A tyrosine on one of the target's helices, with methionines, a phenylalanine and arginines nearby, marks the site we are looking at. The target is a NIPSNAP domain-containing protein from Sinomonas, possibly just one domain of it.

Target sequence: MYRLRAVCIVQYGKFREFAGLAKRISDVCEAKGWAKPRLLVPTAGANNEAVLEFEYPDLATLEAENRSQMTDPEFMGPYRESAAYIYPQTARTEIYEDAFDIA

Starting nanobody: QVQLVESGGGLVQAGGSLRLSCAASGRTSYIYAMGWFRQAQGKEREFVATINWSDGSTYYTNSVKGRFTISRDDATNTVYLQMNSLKPEDTAIYYCAANPFFMAVFLRYREFYFYWGQGTQVTVSS

Predicted starting complex, target first:
Amino acid sequence: MYRLRAVCIVQYGKFREFAGLAKRISDVCEAKGWAKPRLLVPTAGANNEAVLEFEYPDLATLEAENRSQMTDPEFMGPYRESAAYIYPQTARTEIYEDAFDIA
Amino acid sequence: QVQLVESGGGLVQAGGSLRLSCAASGRTSYIYAMGWFRQAQGKEREFVATINWSDGSTYYTNSVKGRFTISRDDATNTVYLQMNSLKPEDTAIYYCAANPFFMAVFLRYREFYFYWGQGTQVTVSS
């Protein structure tokens, strides 16, 4: 299992607007048959941090969907709008692989 | 809007070196990667090297690994391409490119780069 995490700091007072755009992105992903993201916020951690997390069975699927998303107008619309509600220099994407079952 | 201006191209003998520079101006806080593509006559524009702006990680096409080095200067929003051990096959127009999309992960894809410079000619004579 691979996890793509899009991480950013949301501008003070703009979380509701940001979350609305994240829901629009989630709806596009569902409609297109792409991995549907989760929106995560820290219970303890950086103030105003938001994480949009996607799960994939393999890197090939992650790569194909990332390439399609970054060129799809329905995904890119809400994605580009969200730039107004973040601190852009805080934005990054990270990829993780599940190492072990710790249950 | 982001504007990219390349410099440093020219004519050099095989085995020689050149250093390309690309200065970014405008809305540079939205740049998440900068890199270089090249286009030889009659060929498609191909990926050469890129640097991730947040963590400084670098990626190279296989044919330039060990010969080319990409680096950056945050204070001036400038990326450099140091090209050593140049070969005639490196002859091309070199384009600076910038990716404004932090969710674009596999940075070798040309379509992830929205802003482009006008290009600088590099000619390597045998």

Every structure and binding effect here was predicted by computer, and none was measured at the bench. Numbering runs sequentially along each chain, without an antibody scheme. Our tyrosine is target Tyr79, and the nanobody met this site mostly through CDR3. Each design was compared with the parent sequence, the best one so far.

## Design 1: Three aromatics

We began with Y30V, F106S and Y109F. Binder Tyr30 had rested on target Pro88 and Phe106 on Leu62 and Glu63, while Tyr109 hydrogen-bonded to Glu63 and lay against Arg67. This was a far poorer predicted binder, with no reliable placement. Lost aromatic surface or the missing hydroxyl could be responsible.

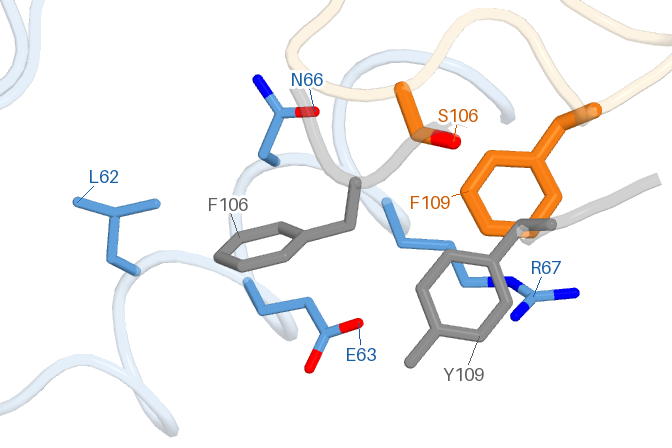
F106S and Y109F near target Leu62, Glu63 and Arg67, with old side chains gray, new ones orange and target residues blue. Here and below, any dashes link polar atoms that lie close in one sampled model; only those that persist from model to model count as bonds in the text.

## Design 2: Positions 29, 105 and 108

Next came S29K, V105Q and R108Y. Binder Ser29 had touched target Gln89, Val105 had contacted Asn66, Thr93 and Ile95, and Arg108 had formed a salt bridge with Glu63. The design badly underperformed in silico, and its position was uncertain. Losing a charge pair and making a greasy contact polar may both have hurt.

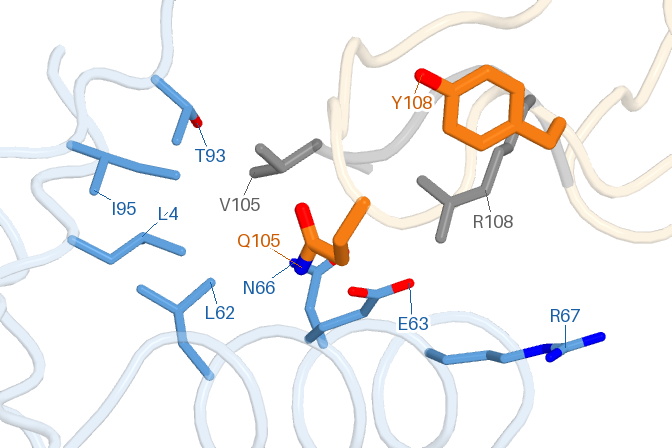
V105Q and R108Y, overlaid on the earlier pose, near target Glu63, Asn66, Thr93 and Ile95.

## Design 3: Charged side chains

N52R, P100D and F114E replaced binder residues that had no steady hold on the target. The result was a better predicted binder and became the parent sequence. Asp100 and Glu114 both formed salt bridges with target Arg80, Asp100 gained a backbone hydrogen bond with Tyr79, and Arg52 still made no lasting contact. Pairing Arg80 plausibly helped, although other contacts shifted and no mutation was tested alone.

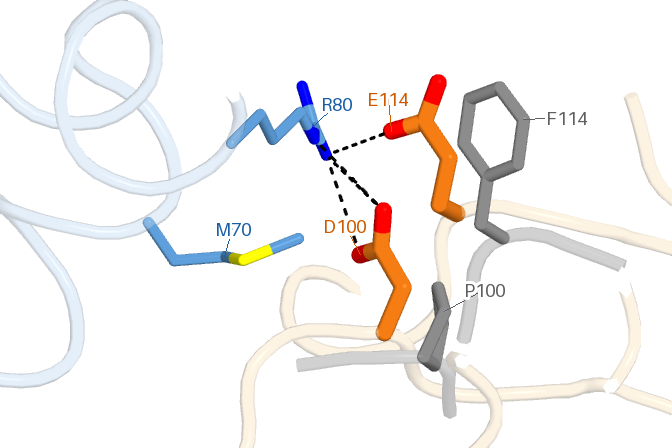
P100D and F114E with target Met70 and Arg80.

## Design 4: Larger side chains

Then came S29L, F101W and F112Y. Binder Ser29 now grazed target Pro88, Phe101 lay against Met70, Phe75, Met76 and Tyr79, and Phe112 against Asn66, Arg67 and Met70. The model judged this design less likely to bind. Leu29 lost touch, yet Trp101 added Gln69, and Tyr112 hydrogen-bonded to Asn66 and the Arg67 backbone. Extra contacts did not ensure a better prediction.

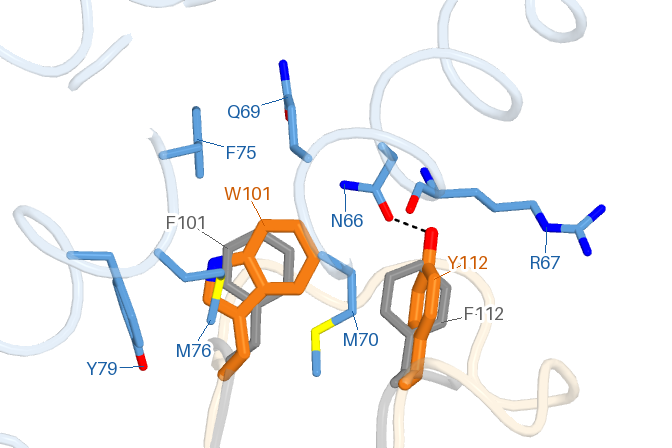
F101W and F112Y among target Asn66, Arg67, Gln69, Met70 and Tyr79.

## Design 5: A hydroxyl at 101

F101Y altered only the binder ring touching target Met70, Phe75, Met76 and Tyr79. It was predicted to be harmful. The tyrosine kept those neighbors, while binder Tyr32 lost target Pro88. Perhaps this oily patch dislikes a polar group, which tryptophan also carries.

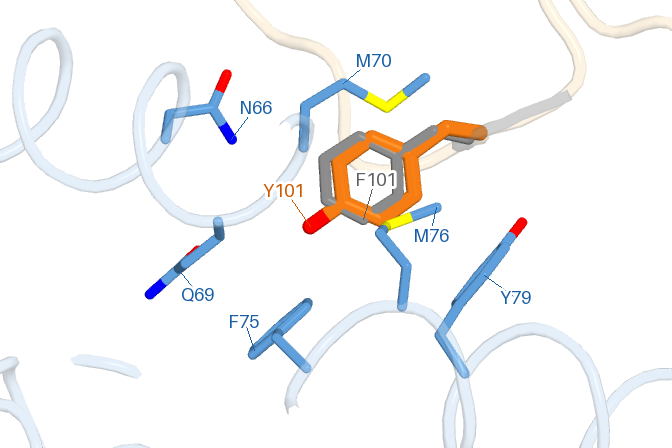
F101Y beside target Met70, Phe75, Met76 and Tyr79.

## Design 6: The CDR1 ring at 32

Y32W enlarged a binder residue that sat on target Pro88 and Ala91. A large predicted loss followed. Tryptophan touched the same partners, so the contacts leave the drop unexplained.

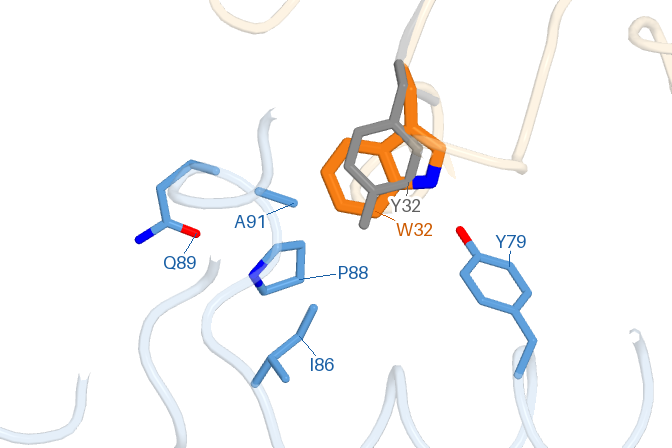
Y32W near target Pro88 and Ala91.

## Design 7: Positions 54, 112 and 114

S54N, F112P and E114F came together. Binder Ser54 had brushed target Ala91 and Arg92, Phe112 had covered Asn66, Arg67 and Met70, and Glu114 had paired with Arg80. The design was much less likely to bind, by the model, which could not place it with confidence. Proline may have distorted CDR3, compounding the loss of the acid.

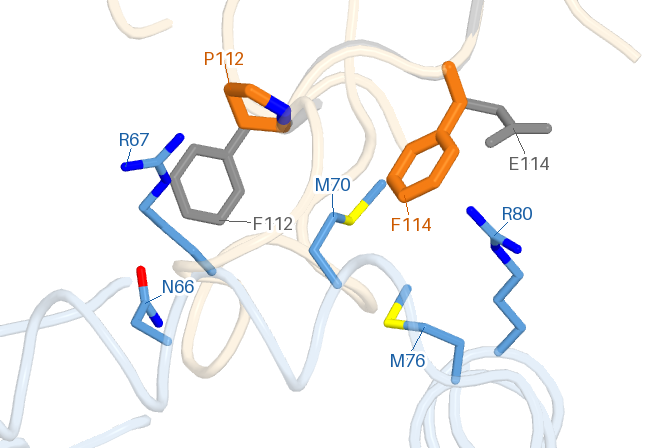
F112P and E114F, superimposed on the earlier pose, near target Arg67, Met70 and Arg80.

## Design 8: Branching at 102

F102I replaced a binder ring that contacted target Ala6, Tyr79, Ala91 and Arg92, at a position making backbone hydrogen bonds with Tyr79 and Thr93. It fell far below the parent sequence in silico. Isoleucine kept the hydrogen bonds but no longer reached Ala6, suggesting that this space between helix and strands needs a close fit.

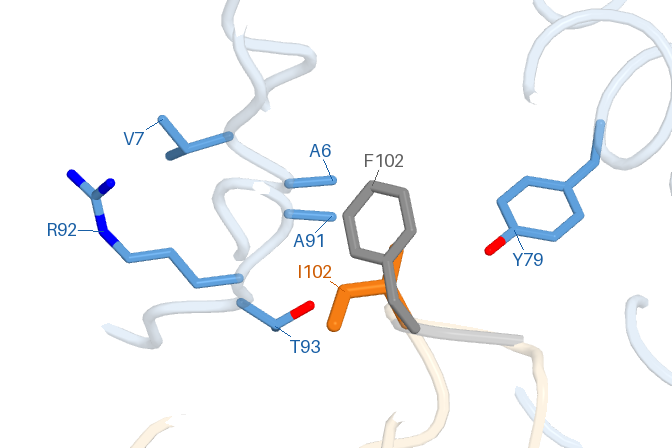
F102I among target Ala6, Tyr79, Ala91, Arg92 and Thr93.

## Design 9: Two acids and a ring

D100S and E111M removed the binder's partners for target Arg80 and Arg67, and F102Y added a hydroxyl to the ring beside Ala6 and Tyr79. Together they were predicted to be very harmful, leaving no dependable binding geometry. Missing salt bridges or a crowded hydroxyl could each account for that.

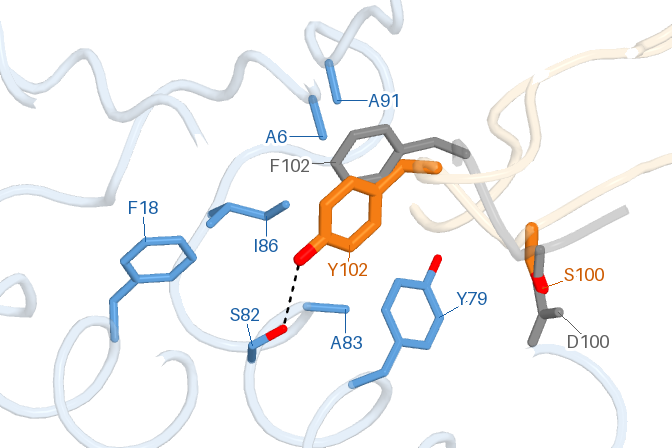
F102Y and D100S near target Ala6, Tyr79 and Ala91.

## Design 10: The methionine at 103

M103Y changed a binder residue nestled against target Ala6, Phe75 and Tyr79, with a backbone hydrogen bond to Asn66. The predicted loss was large, and no convincing complex emerged. A rigid ring probably could not fit where flexible methionine had.

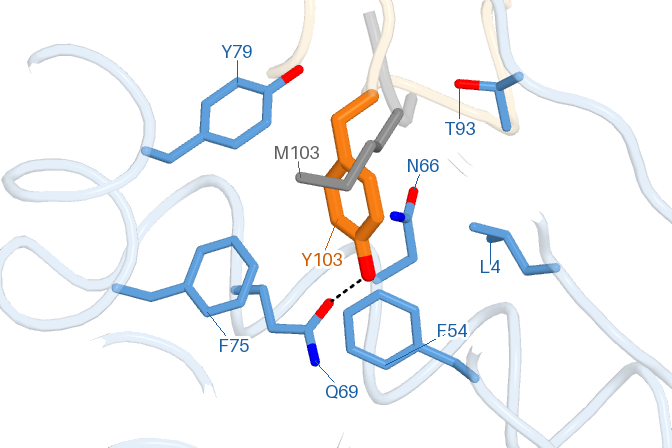
M103Y among target Asn66, Phe75 and Tyr79.

## Design 11: Glycine at 102

F102G removed the binder side chain that touched target Ala6, Tyr79, Ala91 and Arg92. This made a much poorer predicted binder, without a trustworthy placement. Glycine would empty the space and loosen the loop, consistent with the close fit inferred from isoleucine.

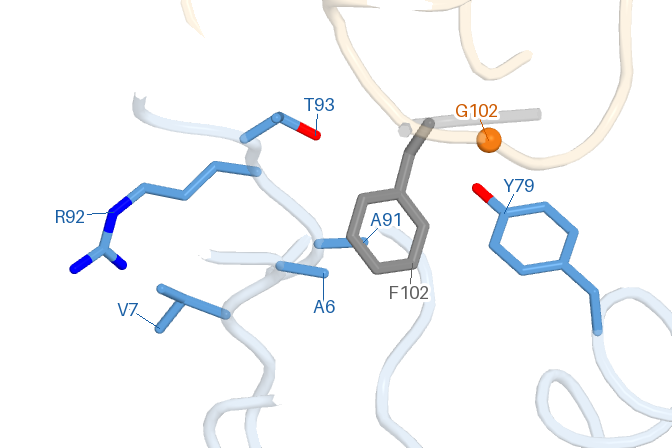
F102G near target Ala6, Tyr79, Ala91 and Arg92.

## Design 12: Leucine at 30

Y30L swapped the binder ring lying on target Ala83 and Pro88. It was predicted to be harmless, with no clear gain, and the parent sequence stayed. Leucine lost Ala83 but kept Pro88, while binder Tyr32 regained a hydrogen bond to that proline's backbone. A sizable nonpolar side chain may suffice here.

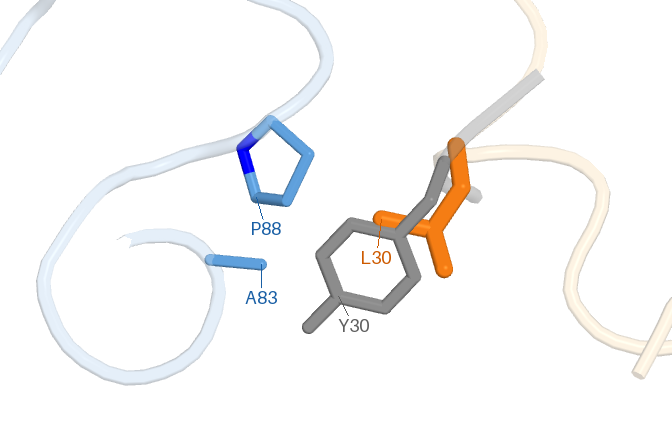
Y30L beside target Ala83 and Pro88.

## Design 13: An acid at 109

Y109D replaced the binder tyrosine that hydrogen-bonded to target Glu63 and leaned on Arg67. It underperformed in silico. Aspartate paired with Arg67, but the tyrosine's Glu63 contacts vanished, as did the salt bridge from binder Arg108. An acid so near Glu63 probably cost more than it earned.

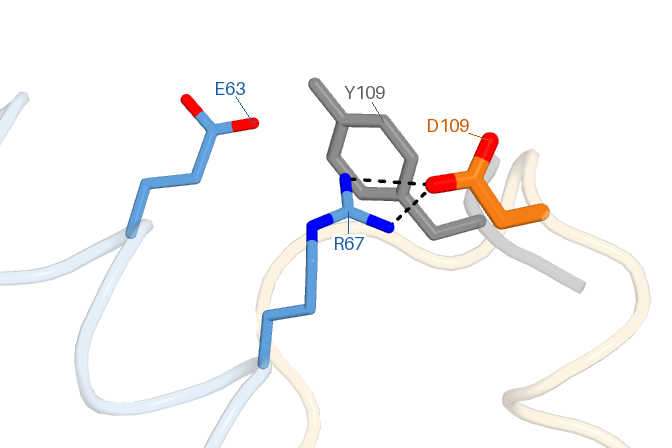
Y109D with target Glu63 and Arg67.

## Design 14: Positions 100, 112 and 114

D100E and E114F changed both binder partners of target Arg80, while F112L replaced the ring on Asn66, Arg67 and Met70. The combination was a predicted loss. Glu100 kept its salt bridge, Leu112 touched only Met70, and Phe114 traded Arg80 for Met76. The missing charge pair is a plausible cause, though it was not isolated.

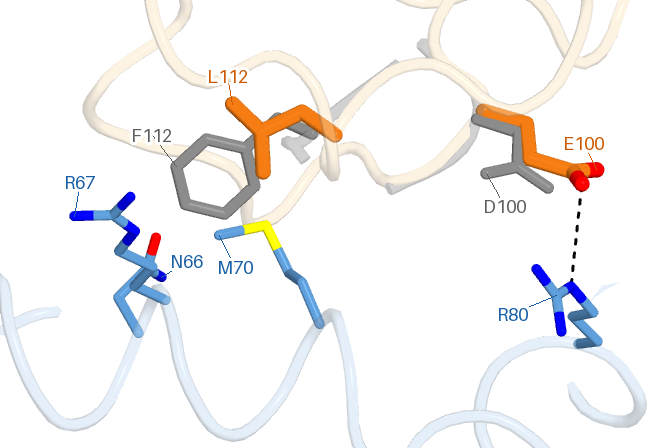
D100E and F112L near target Arg67, Met70 and Arg80.

## Design 15: Charge reversal at 111

E111K reversed a binder charge that paired with target Arg67, beside Thr71. By the model, binding became far less likely. Lysine only skimmed Met70 and Thr71, presumably because Arg67 now repelled it.

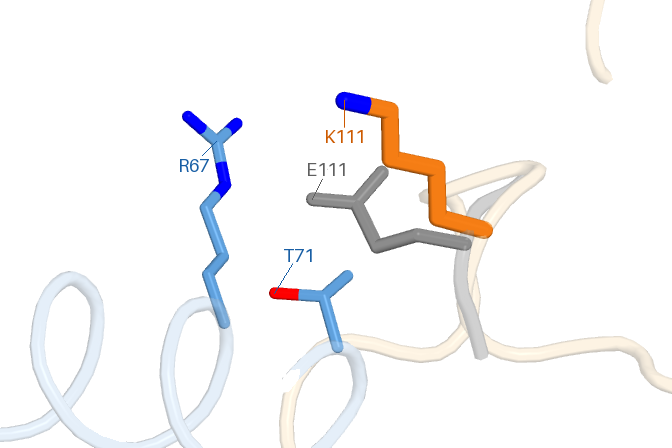
E111K near target Arg67 and Thr71.

## Design 16: Alanine at 112

F112A trimmed the binder ring that covered target Asn66, Arg67 and Met70. It outperformed the parent sequence in silico and replaced it. Alanine retained only Met70. Less bulk may have eased crowding against the helix, though the contacts alone do not explain the gain.

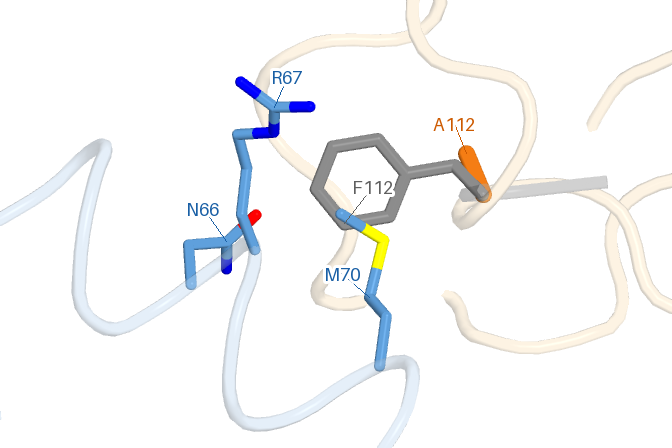
F112A beside target Asn66, Arg67 and Met70.

That design was the best overall, carrying N52R, P100D, F112A and F114E. It was a far better predicted binder than the starting nanobody, with a moderately confident modelled interface.

Final nanobody: QVQLVESGGGLVQAGGSLRLSCAASGRTSYIYAMGWFRQAQGKEREFVATIRWSDGSTYYTNSVKGRFTISRDDATNTVYLQMNSLKPEDTAIYYCAANDFFMAVFLRYREAYEYWGQGTQVTVSS

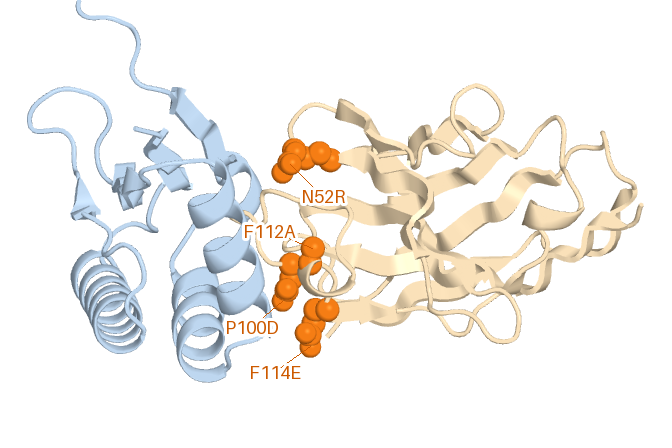
The whole final complex, with the target pale blue, the binder pale orange and side chains that differ from the start as orange spheres.

So what does this target want? The predictions favor a nonpolar CDR3 core around target Tyr79, made of binder Phe101, Phe102 and Met103, where every design with a substitution fared worse. Binder Val105 and Phe106 extended that surface toward target Leu62, though neither was changed alone.

Around the core, the predictions favor complementary charges: binder Asp100 and Glu114 for target Arg80, Glu111 for Arg67, and Arg108, supported by the hydrogen-bonding Tyr109, for Glu63. They prefer a small alanine at binder position 112 and tyrosine over tryptophan at 32, and they accept tyrosine or leucine at 30. They argue against enlarging or hollowing out the core, putting a positive charge beside target Arg67, or placing an acid beside Glu63.